Biochemist: The target is a radical SAM protein from Bacillales, possibly just one domain of it, and the binder is an antibody Fv.

Target: MSEHFTYDPRLKIMIPTLDKPWTTYSMQTQNLILTEWEKIRGHIPDKIIEVEKEINRKQELLNHEEDFDTSCELNGEIAELASIINDLWIWFRATQHVSPVKTHS

Starting design: VH: EVQLVQSGAEVKKPGESLKISCKGSGYTFNNFLIGWVRQMPGKGLEWMGLINPSNSKLEYSPSFQGQVTISADKSITTAYLQWSSLKASDTAMYYCARGKVTTVFHYDSWGQGTLVTVSS VL: DIVMTQTPLSSPVTLGQPASISCRSSQSVTFGDDLNFLSWLQQRPGQPPRLLIYEGSKRFSGVPDRFSGSGAGTDFTLKISRVEAEDVGVYYCMQLMEVPDTFGGGTKVEIK

Predicted complex (target, then binder):
């Protein structure tokens, strides 16, 4: 189970880290990976909500900040948080990151 | 003002390559996703894929995987859609759209479109 | 793929009268209790798509309040309370919950 997933400290979720092509896994192993991924994926929207709240907090600080160096730091922090949300979103809706071939056609 | 300005219309022959562009302005380009949507003549909308310009992380629709290349150059705030060998069936209008990621993702700004015509 | 089915395909409407457009998905596009991964777009003749409604019911900035969205799960509705001449065009629902993103087939609103 954990051998197919790695904790991403930036995104703060487990992400799939497959060591061989998807089609070389047995169907039983594929099903176990997909089941575990669905559990992890189910928490992504809550993670996005948490990060968005932090962005909003930092944006409010930036709106009232007059120091140039502090404003640059806040902008950099907001940019990184936005990139984290964007990557979390890509993982959330992309079942094909784990199973690149759709089963139905 | 948020703007996505696409490159101009193209008339090509089958087998030619093409790279069309979508330049974002009026916002922090790297903070938003860029998606691409196809509209064939007289037809509805089809999602092709998207990119995170900050790190080039990609997502393709299975229908377009291997058929096109999506890329971005964040230094000039531009996303690209590229074909290595055009087909007549690639004749369509192509839109880029800015994806705003909040609690729920949505495309909040659209480019004007690039008409690609592929004919012999 | 999540299939999005719009009805009606065509909605001829007298100026000042309401219009209602239905969108049904083949599986839920609502996560948890209230996160609706559903947008409504307007495409006026000869123009790119324009966002009207996101999250099923939230009106995008600059969109007139005669546009409203409602629904959850697999059933969503876009209403135009009083159709104006500039509302002519094709309306699409779009799900953003699973790859590939998918659109309804469109509903053409026109003045009769």
């Amino acid at each position: 189970m954990s051998e197919h997933f790695t904790y991403d400290p930036r995104l703060k979720i487990m992400i799939p880290t497959l060591d061989k092509p998807w089609t070389t896994y047995s169907m039983q192993t594929q099903n176990l990976i997909l089941t575990e991924w669905e559990k992890i994926r189910g928490h992504i929207p809550d993670k996005i909500i948490e990060v968005e709240k932090e962005i909003n907090r930092k944006q409010e600080l930036l709106n009232h900040e007059e120091d140039f160096d502090t404003s640059c730091e806040l902008n950099g922090e907001i940019a990184e948080l936005a990139s984290i949300i964007n990557d979390l979103w890509i993982w959330f809706r992309a079942t094909q990151h784990v199973s690149p071939v759709k089963t139905h056609s | 003002e948020v703007q996505l300005v696409q490159s101009g219309a193209e008339v090509k022959k089958p087998g030619e390559s093409l790279k069309i562009s979508c330049k974002g302005s009026g916002y922090t380009f790297n903070n938003f996703l860029i998606g691409w949507v196809r509209q064939m003549p007289g037809k509805g909308l089809e999602w092709m894929g998207l990119i995170n310009p900050s790190n080039s992380k990609l997502e393709y629709s299975p229908s377009f995987q291997g058929q096109v290349t999506i890329s971005a150059d964040k230094s000039i705030t531009t996303a690209y859609l590229q074909w290595s060998s055009l087909k007549a069936s690639d004749t369509a209008m192509y839109y880029c759209a800015r994806g705003k990621v909040t609690t729920v993702f949505h495309y909040d700004s659209w480019g004007q479109g690039t008409l690609v015509t592929v004919s012999s | 793929d999540i299939v999005m089915t719009q009805t009606p395909l065509s909605s001829p409407v007298t100026l000042g009268q309401p219009a209602s457009i239905s969108c049904r998905s083949s599986q839920s596009v609502t996560f948890g209790d209230d996160l609706n991964f559903l947008s409504w777009l307007q495409q006026r003749p000869g123009q790119p798509p324009r966002l009207l409604i996101y999250e099923g019911s939230k009106r995008f900035s600059g969109v007139p309040d005669r546009f409203s969205g409602s629904g959850a799960g697999t059933d969503f509705t876009l209403k135009i309370s009083r159709v104006e001449a500039e509302d002519v065009g094709v309306y699409y629902c779009m799900q953003l919950m699973e790859v590939p993103d998918t659109f309804g087939g469109g509903t053409k609103v026109e003045i009769k």

How does this design sit?

Structural biologist: All the structures and outcomes here are computed rather than measured, so real binding may differ. Numbering runs sequentially along each chain. The heavy loops lie along the target helix carrying Ser83, Asn86, Asp87, Trp89 and Ile90, with CDR-H3 also reaching target Ile49. Light Phe31 and Phe37 meet target Phe92, and light Asp101 forms a salt bridge with target Arg93.

Biochemist: With heavy p.Asn30Thr + p.Asn55Thr, would the binder hold on more firmly?

Structural biologist: Yes, more firmly, by prediction. In CDR-H2, heavy Thr55 keeps the asparagine's hydrogen bond to target Asp87 and adds packing against it. Heavy position 30, in CDR-H1, only grazes target Asn86 either way. The extra packing may help, but the replacements come together, so neither can take the credit. Both enter the running best.

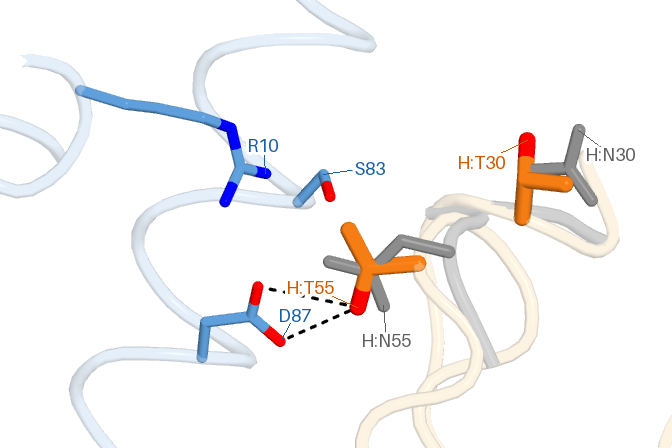
Heavy p.Asn30Thr + p.Asn55Thr, with old side chains gray, new ones orange, and target Arg10, Ser83 and Asp87 blue. Here and below, any dashes link polar atoms that lie close in one sampled model; the text goes by what most predictions agree on, which may be fewer bonds.

Biochemist: How does light p.Asp101Trp alter recognition of the target?

Structural biologist: Predicted recognition worsens greatly. The CDR-L3 aspartate pairs with target Arg93, whereas the tryptophan candidate has no reliably modelled placement. Trading a complementary charge for a bulky neutral ring is the likely problem. Aspartate stays.

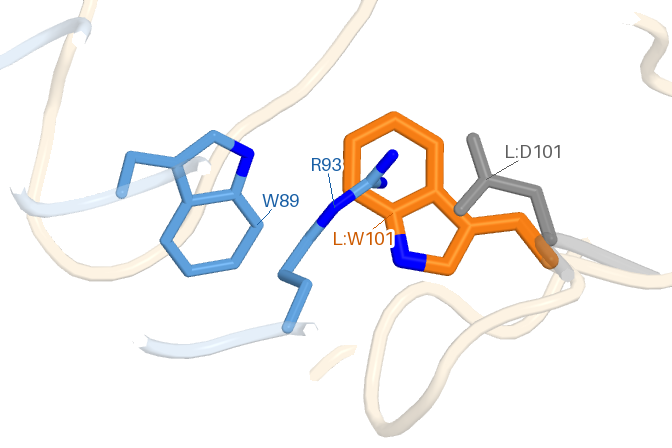
Light p.Asp101Trp laid onto the earlier design's pose, with target Trp89 and Arg93.

Biochemist: Does heavy p.Thr55Ala push affinity up or down?

Structural biologist: Down, the prediction says. Threonine hydrogen-bonds to target Asp87 and rests against it; with alanine, the pose is uncertain. Both asparagine and threonine can donate a side-chain hydrogen bond to that carboxylate and alanine cannot, so I infer that a donor matters here. Threonine remains.

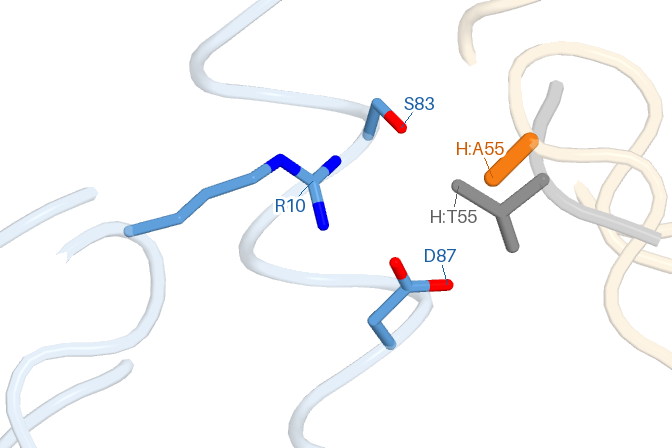
Heavy p.Thr55Ala, with target Arg10, Ser83 and Asp87.

Biochemist: Verdict on heavy p.Asn52Thr?

Structural biologist: Strongly detrimental, as modelled. This CDR-H2 asparagine hydrogen-bonds to target Asp87 and to both the backbone and side chain of target Ser83. The threonine candidate cannot be placed with confidence. Threonine branches close to the backbone and may fit poorly here, so asparagine is retained.

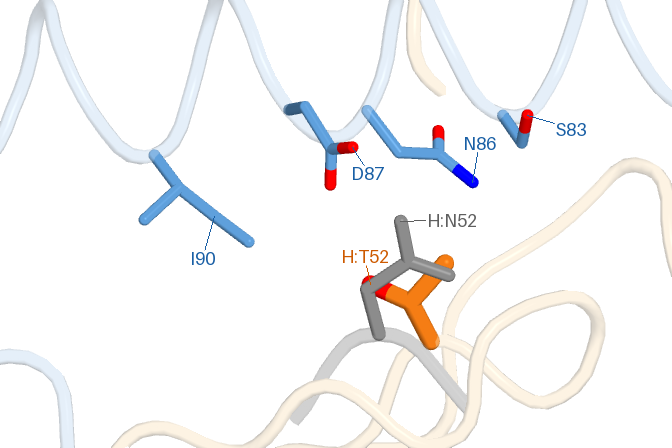
Heavy p.Asn52Thr, with target Ser83, Asn86, Asp87 and Ile90.

Biochemist: Summarise the binding consequence of heavy p.Leu33Tyr.

Structural biologist: Greatly reduced predicted binding. The CDR-H1 leucine lies against target Asn86, and tyrosine yields no trustworthy pose. Its long, rigid ring may need more room than the helix surface allows. The running best keeps leucine.

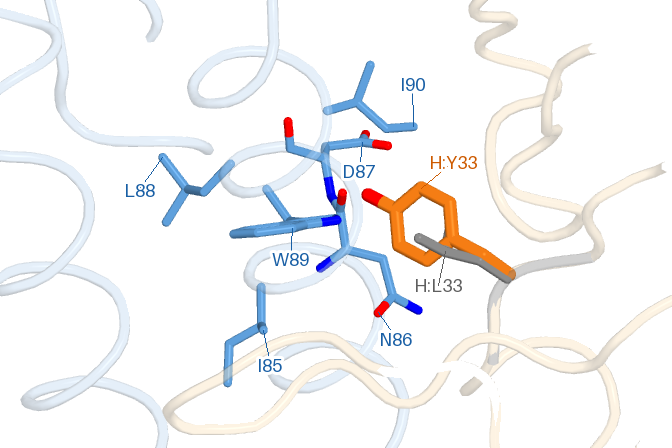
Heavy p.Leu33Tyr laid onto the earlier design's pose, with target Ile85 through Ile90.

Biochemist: Would heavy p.Thr103Ala give a firmer hold?

Structural biologist: Yes, a firmer hold is expected. In CDR-H3, threonine touches target Ile49 and hydrogen-bonds to target Glu52 through its side chain and backbone. Alanine keeps only the Ile49 contact, while heavy Val101 gains packing against target Ile48. A small nonpolar residue may let the loop settle against these isoleucines, and the lost hydrogen bonds may be worth little where water competes for them. Alanine joins the running best.

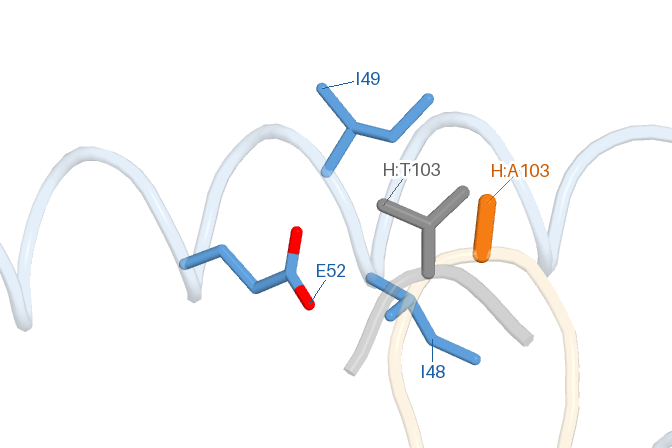
Heavy p.Thr103Ala, with target Ile48, Ile49 and Glu52.

Biochemist: What does heavy p.Phe105Ile do to recognition?

Structural biologist: Predicted recognition improves greatly. Either side chain at this CDR-H3 position meets target Trp89, but with isoleucine, heavy Leu33, heavy Val104 and light Leu96 also pack against that tryptophan. Heavy Val101 loses its contact with target Asn86. My reading is that a smaller aliphatic group lets several loops close around the indole ring. Isoleucine is carried forward.

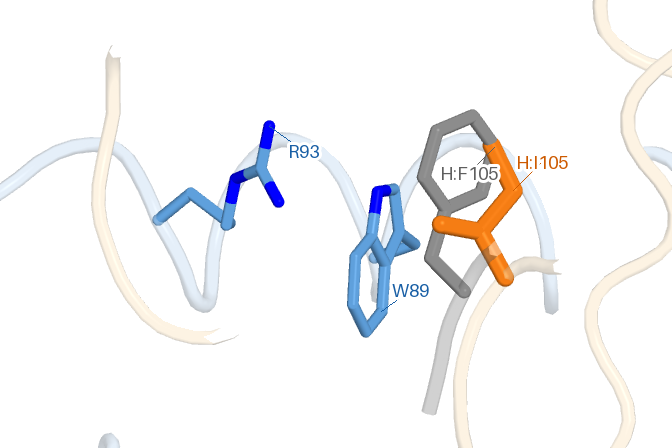
Heavy p.Phe105Ile, with target Trp89 and Arg93.

Biochemist: In your view, does heavy p.Phe32Val move affinity up or down?

Structural biologist: Down, as computed. Both residues merely brush target Asn86 from CDR-H1, and heavy Glu59 even gains a contact with target Ile90. The contacts do not explain the decline, though the ring might support the loop's shape. Phenylalanine stays.

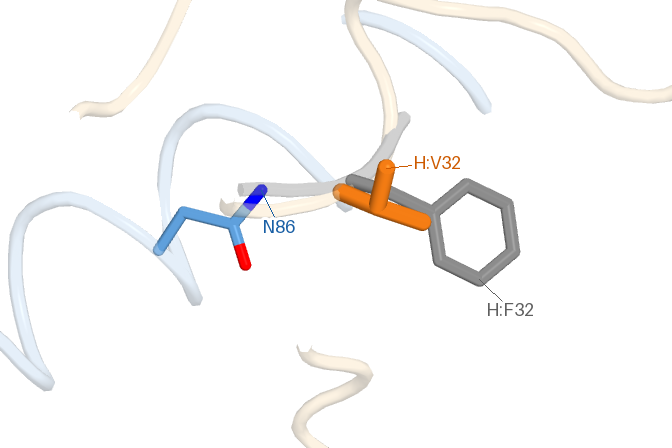
Heavy p.Phe32Val, with target Asn86.

Biochemist: Your verdict on heavy p.Leu50Phe?

Structural biologist: Highly detrimental in the prediction. The CDR-H2 leucine contacts target Ile90, while phenylalanine reaches target Trp89 and Arg93 as well. However, heavy Glu59 loses its packing and salt bridge with Arg93, and heavy Leu33 loses Trp89. The ring seems to win its contacts by displacing more valuable ones, so leucine remains.

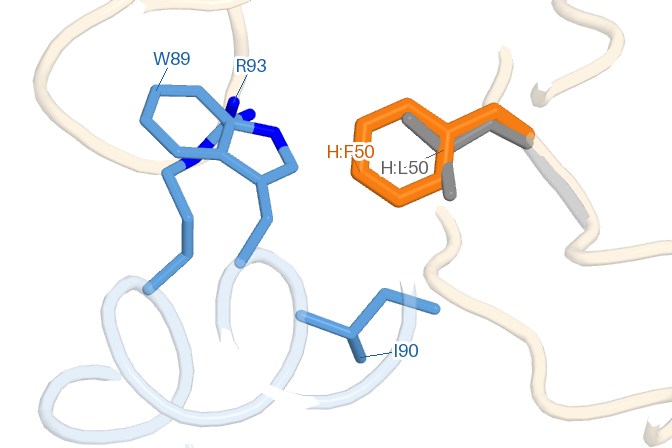
Heavy p.Leu50Phe, with target Trp89, Ile90 and Arg93.

Biochemist: Sum up what heavy p.Leu33Asn + light p.Phe31Ser means for binding.

Structural biologist: Reduced binding is expected. Heavy Asn33 keeps leucine's contact with target Asn86 but loses Trp89. In CDR-L1, light Phe31 covers target Gly42, Pro45 and Phe92, whereas serine finds no lasting partner. Both replacements remove hydrophobic packing, so either or both could be responsible. Neither is kept.

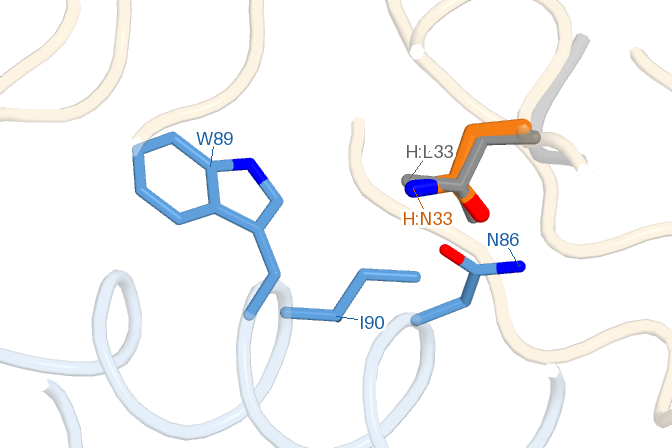
Heavy p.Leu33Asn, with target Asn86, Trp89 and Ile90.

Biochemist: Would the binder grip more firmly with heavy p.Asn52Ser?

Structural biologist: No, it is predicted to grip about as firmly as before. Serine gives up the hydrogen bonds to target Ser83 and Asp87, and only skims target Asn86, Asp87 and Ile90. Heavy Leu33 loses target Trp89 and heavy Lys57 loses target Ile90 and Trp91, while heavy Glu59 gains Ile90. The contacts do not explain why this costs so little. It does suggest that threonine's trouble here is its shape more than missing hydrogen bonds. The running best keeps asparagine.

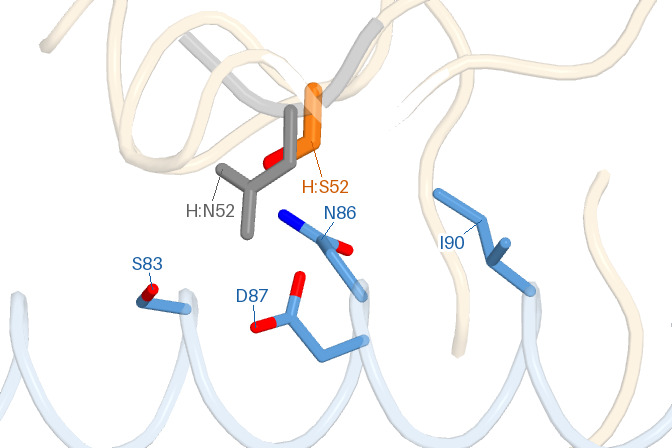
Heavy p.Asn52Ser, with target Ser83, Asn86, Asp87 and Ile90.

Biochemist: How does recognition respond to heavy p.Leu33Phe?

Structural biologist: It worsens in the model. Phenylalanine retains target Asn86 and Trp89 and adds Ile90, which heavy Glu59 also picks up. But heavy Asn52 loses its bond to the backbone of target Ser83, and heavy Lys57 leaves target Ile90 and Trp91. Taken with tyrosine, this suggests that an aromatic ring crowds the site. Leucine stays.

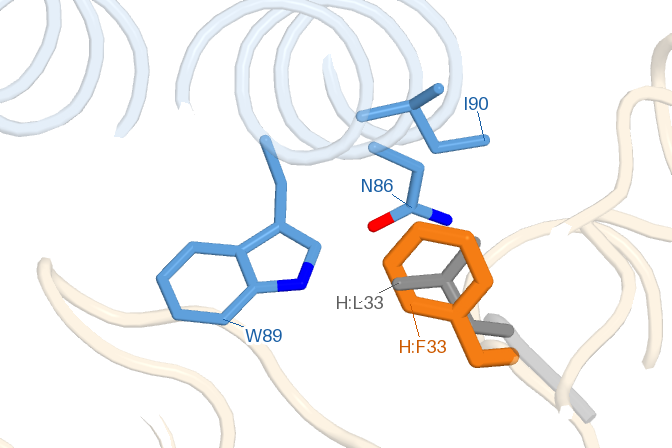
Heavy p.Leu33Phe, with target Asn86, Trp89 and Ile90.

Biochemist: Which way does heavy p.Asn31Met push affinity?

Structural biologist: Neither direction, it seems from the prediction. In CDR-H1, methionine preserves the contact with target Ala82 and extends to target Ile78 and Ala79. The hydrogen bond to target Asn86 survives, since it uses the binder's backbone. The added contacts may be too peripheral to matter, and the replacement is not carried forward.

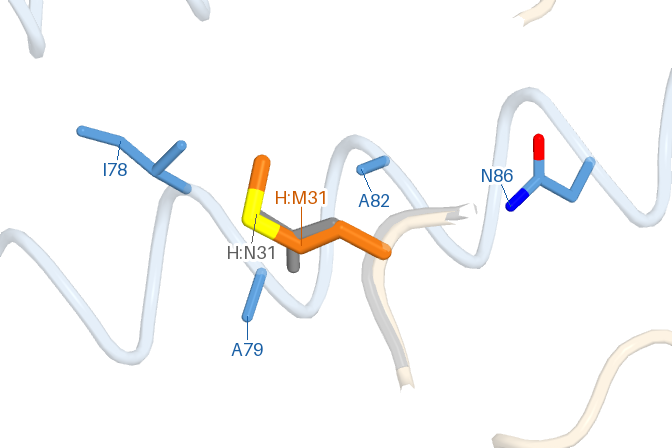
Heavy p.Asn31Met, with target Ile78, Ala79, Ala82 and Asn86.

Biochemist: Verdict on heavy p.Phe32Ser + p.Leu50Val?

Structural biologist: Severely detrimental, as computed. Heavy position 32 still hardly reaches target Asn86, and the shorter heavy Val50 largely gives up target Ile90. Heavy Leu33 picks up Ile90, but heavy Glu59 loses its packing and salt bridge with target Arg93, and heavy Val101 loses target Ile48. Both positions are sensitive in other candidates, so I cannot divide the blame. Neither replacement is kept.

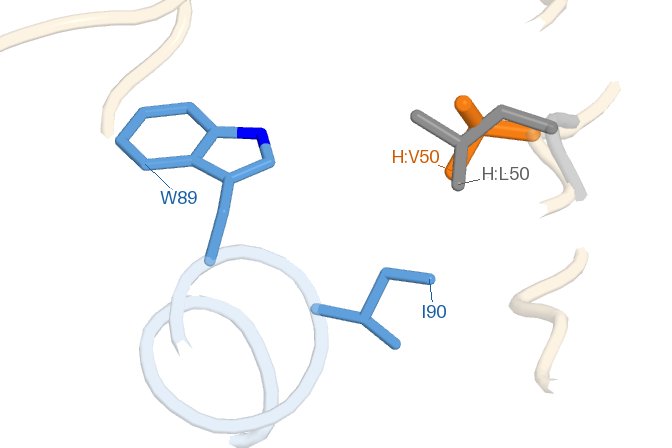
Heavy p.Leu50Val, with target Trp89 and Ile90.

Biochemist: Summarise the effect of heavy p.Asn52Ser + p.Ile105Leu on binding.

Structural biologist: Predicted binding is essentially unaltered. Leucine sits against target Trp89 as isoleucine does. Serine again loses the hydrogen bonds to target Ser83 and Asp87, and the other contact shifts match those of serine alone. Since that candidate is also neutral, leucine appears to be an acceptable substitute at heavy position 105. The running best is unchanged.

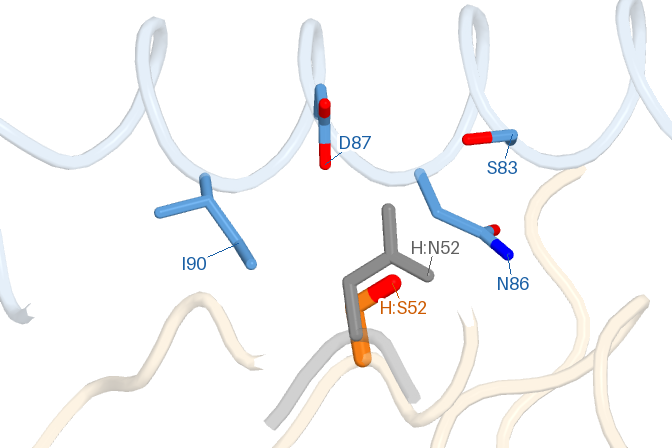
Heavy p.Asn52Ser, with target Ser83, Asn86, Asp87 and Ile90.

Biochemist: Which candidate is best overall?

Structural biologist: The one carrying heavy p.Asn30Thr + p.Asn55Thr + p.Thr103Ala + p.Phe105Ile. It is predicted to be far better than the start, and its interface is modelled with confidence.

Its sequence: VH: EVQLVQSGAEVKKPGESLKISCKGSGYTFTNFLIGWVRQMPGKGLEWMGLINPSTSKLEYSPSFQGQVTISADKSITTAYLQWSSLKASDTAMYYCARGKVTAVIHYDSWGQGTLVTVSS VL: DIVMTQTPLSSPVTLGQPASISCRSSQSVTFGDDLNFLSWLQQRPGQPPRLLIYEGSKRFSGVPDRFSGSGAGTDFTLKISRVEAEDVGVYYCMQLMEVPDTFGGGTKVEIK

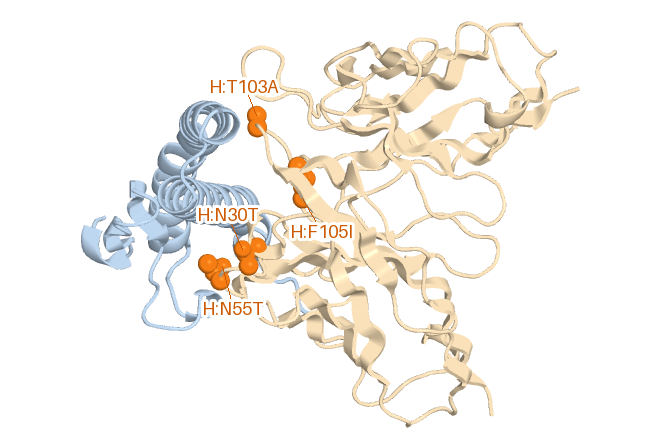
The whole final complex, with the target pale blue, the binder pale orange, and side chains that differ from the start as orange spheres.

Biochemist: So what does this target want from a binder?

Structural biologist: The predictions favor a close hydrophobic fit around target Trp89, with isoleucine or leucine at heavy position 105, joined by heavy Leu33, Val101 and Val104 and light Phe37 and Leu96. They prefer alanine to threonine at heavy 103, facing target Ile49, and favor leucine at heavy 50, against target Ile90. Light Phe31 covers the patch around target Phe92, though its contribution is not isolated.

Among polar contacts, they favor a hydrogen-bond donor at heavy 55 for target Asp87, and the acidic pair of light Asp101 and heavy Glu59 for target Arg93. Heavy 52 accepts asparagine or serine, and heavy 31 asparagine or methionine.

They disfavor aromatic rings at heavy 33, 50 and 105, threonine at heavy 52, tryptophan at light 101, and losing the ring of heavy Phe32. Here, a larger side chain that gains contacts at its neighbours' expense is predicted to be a poor trade.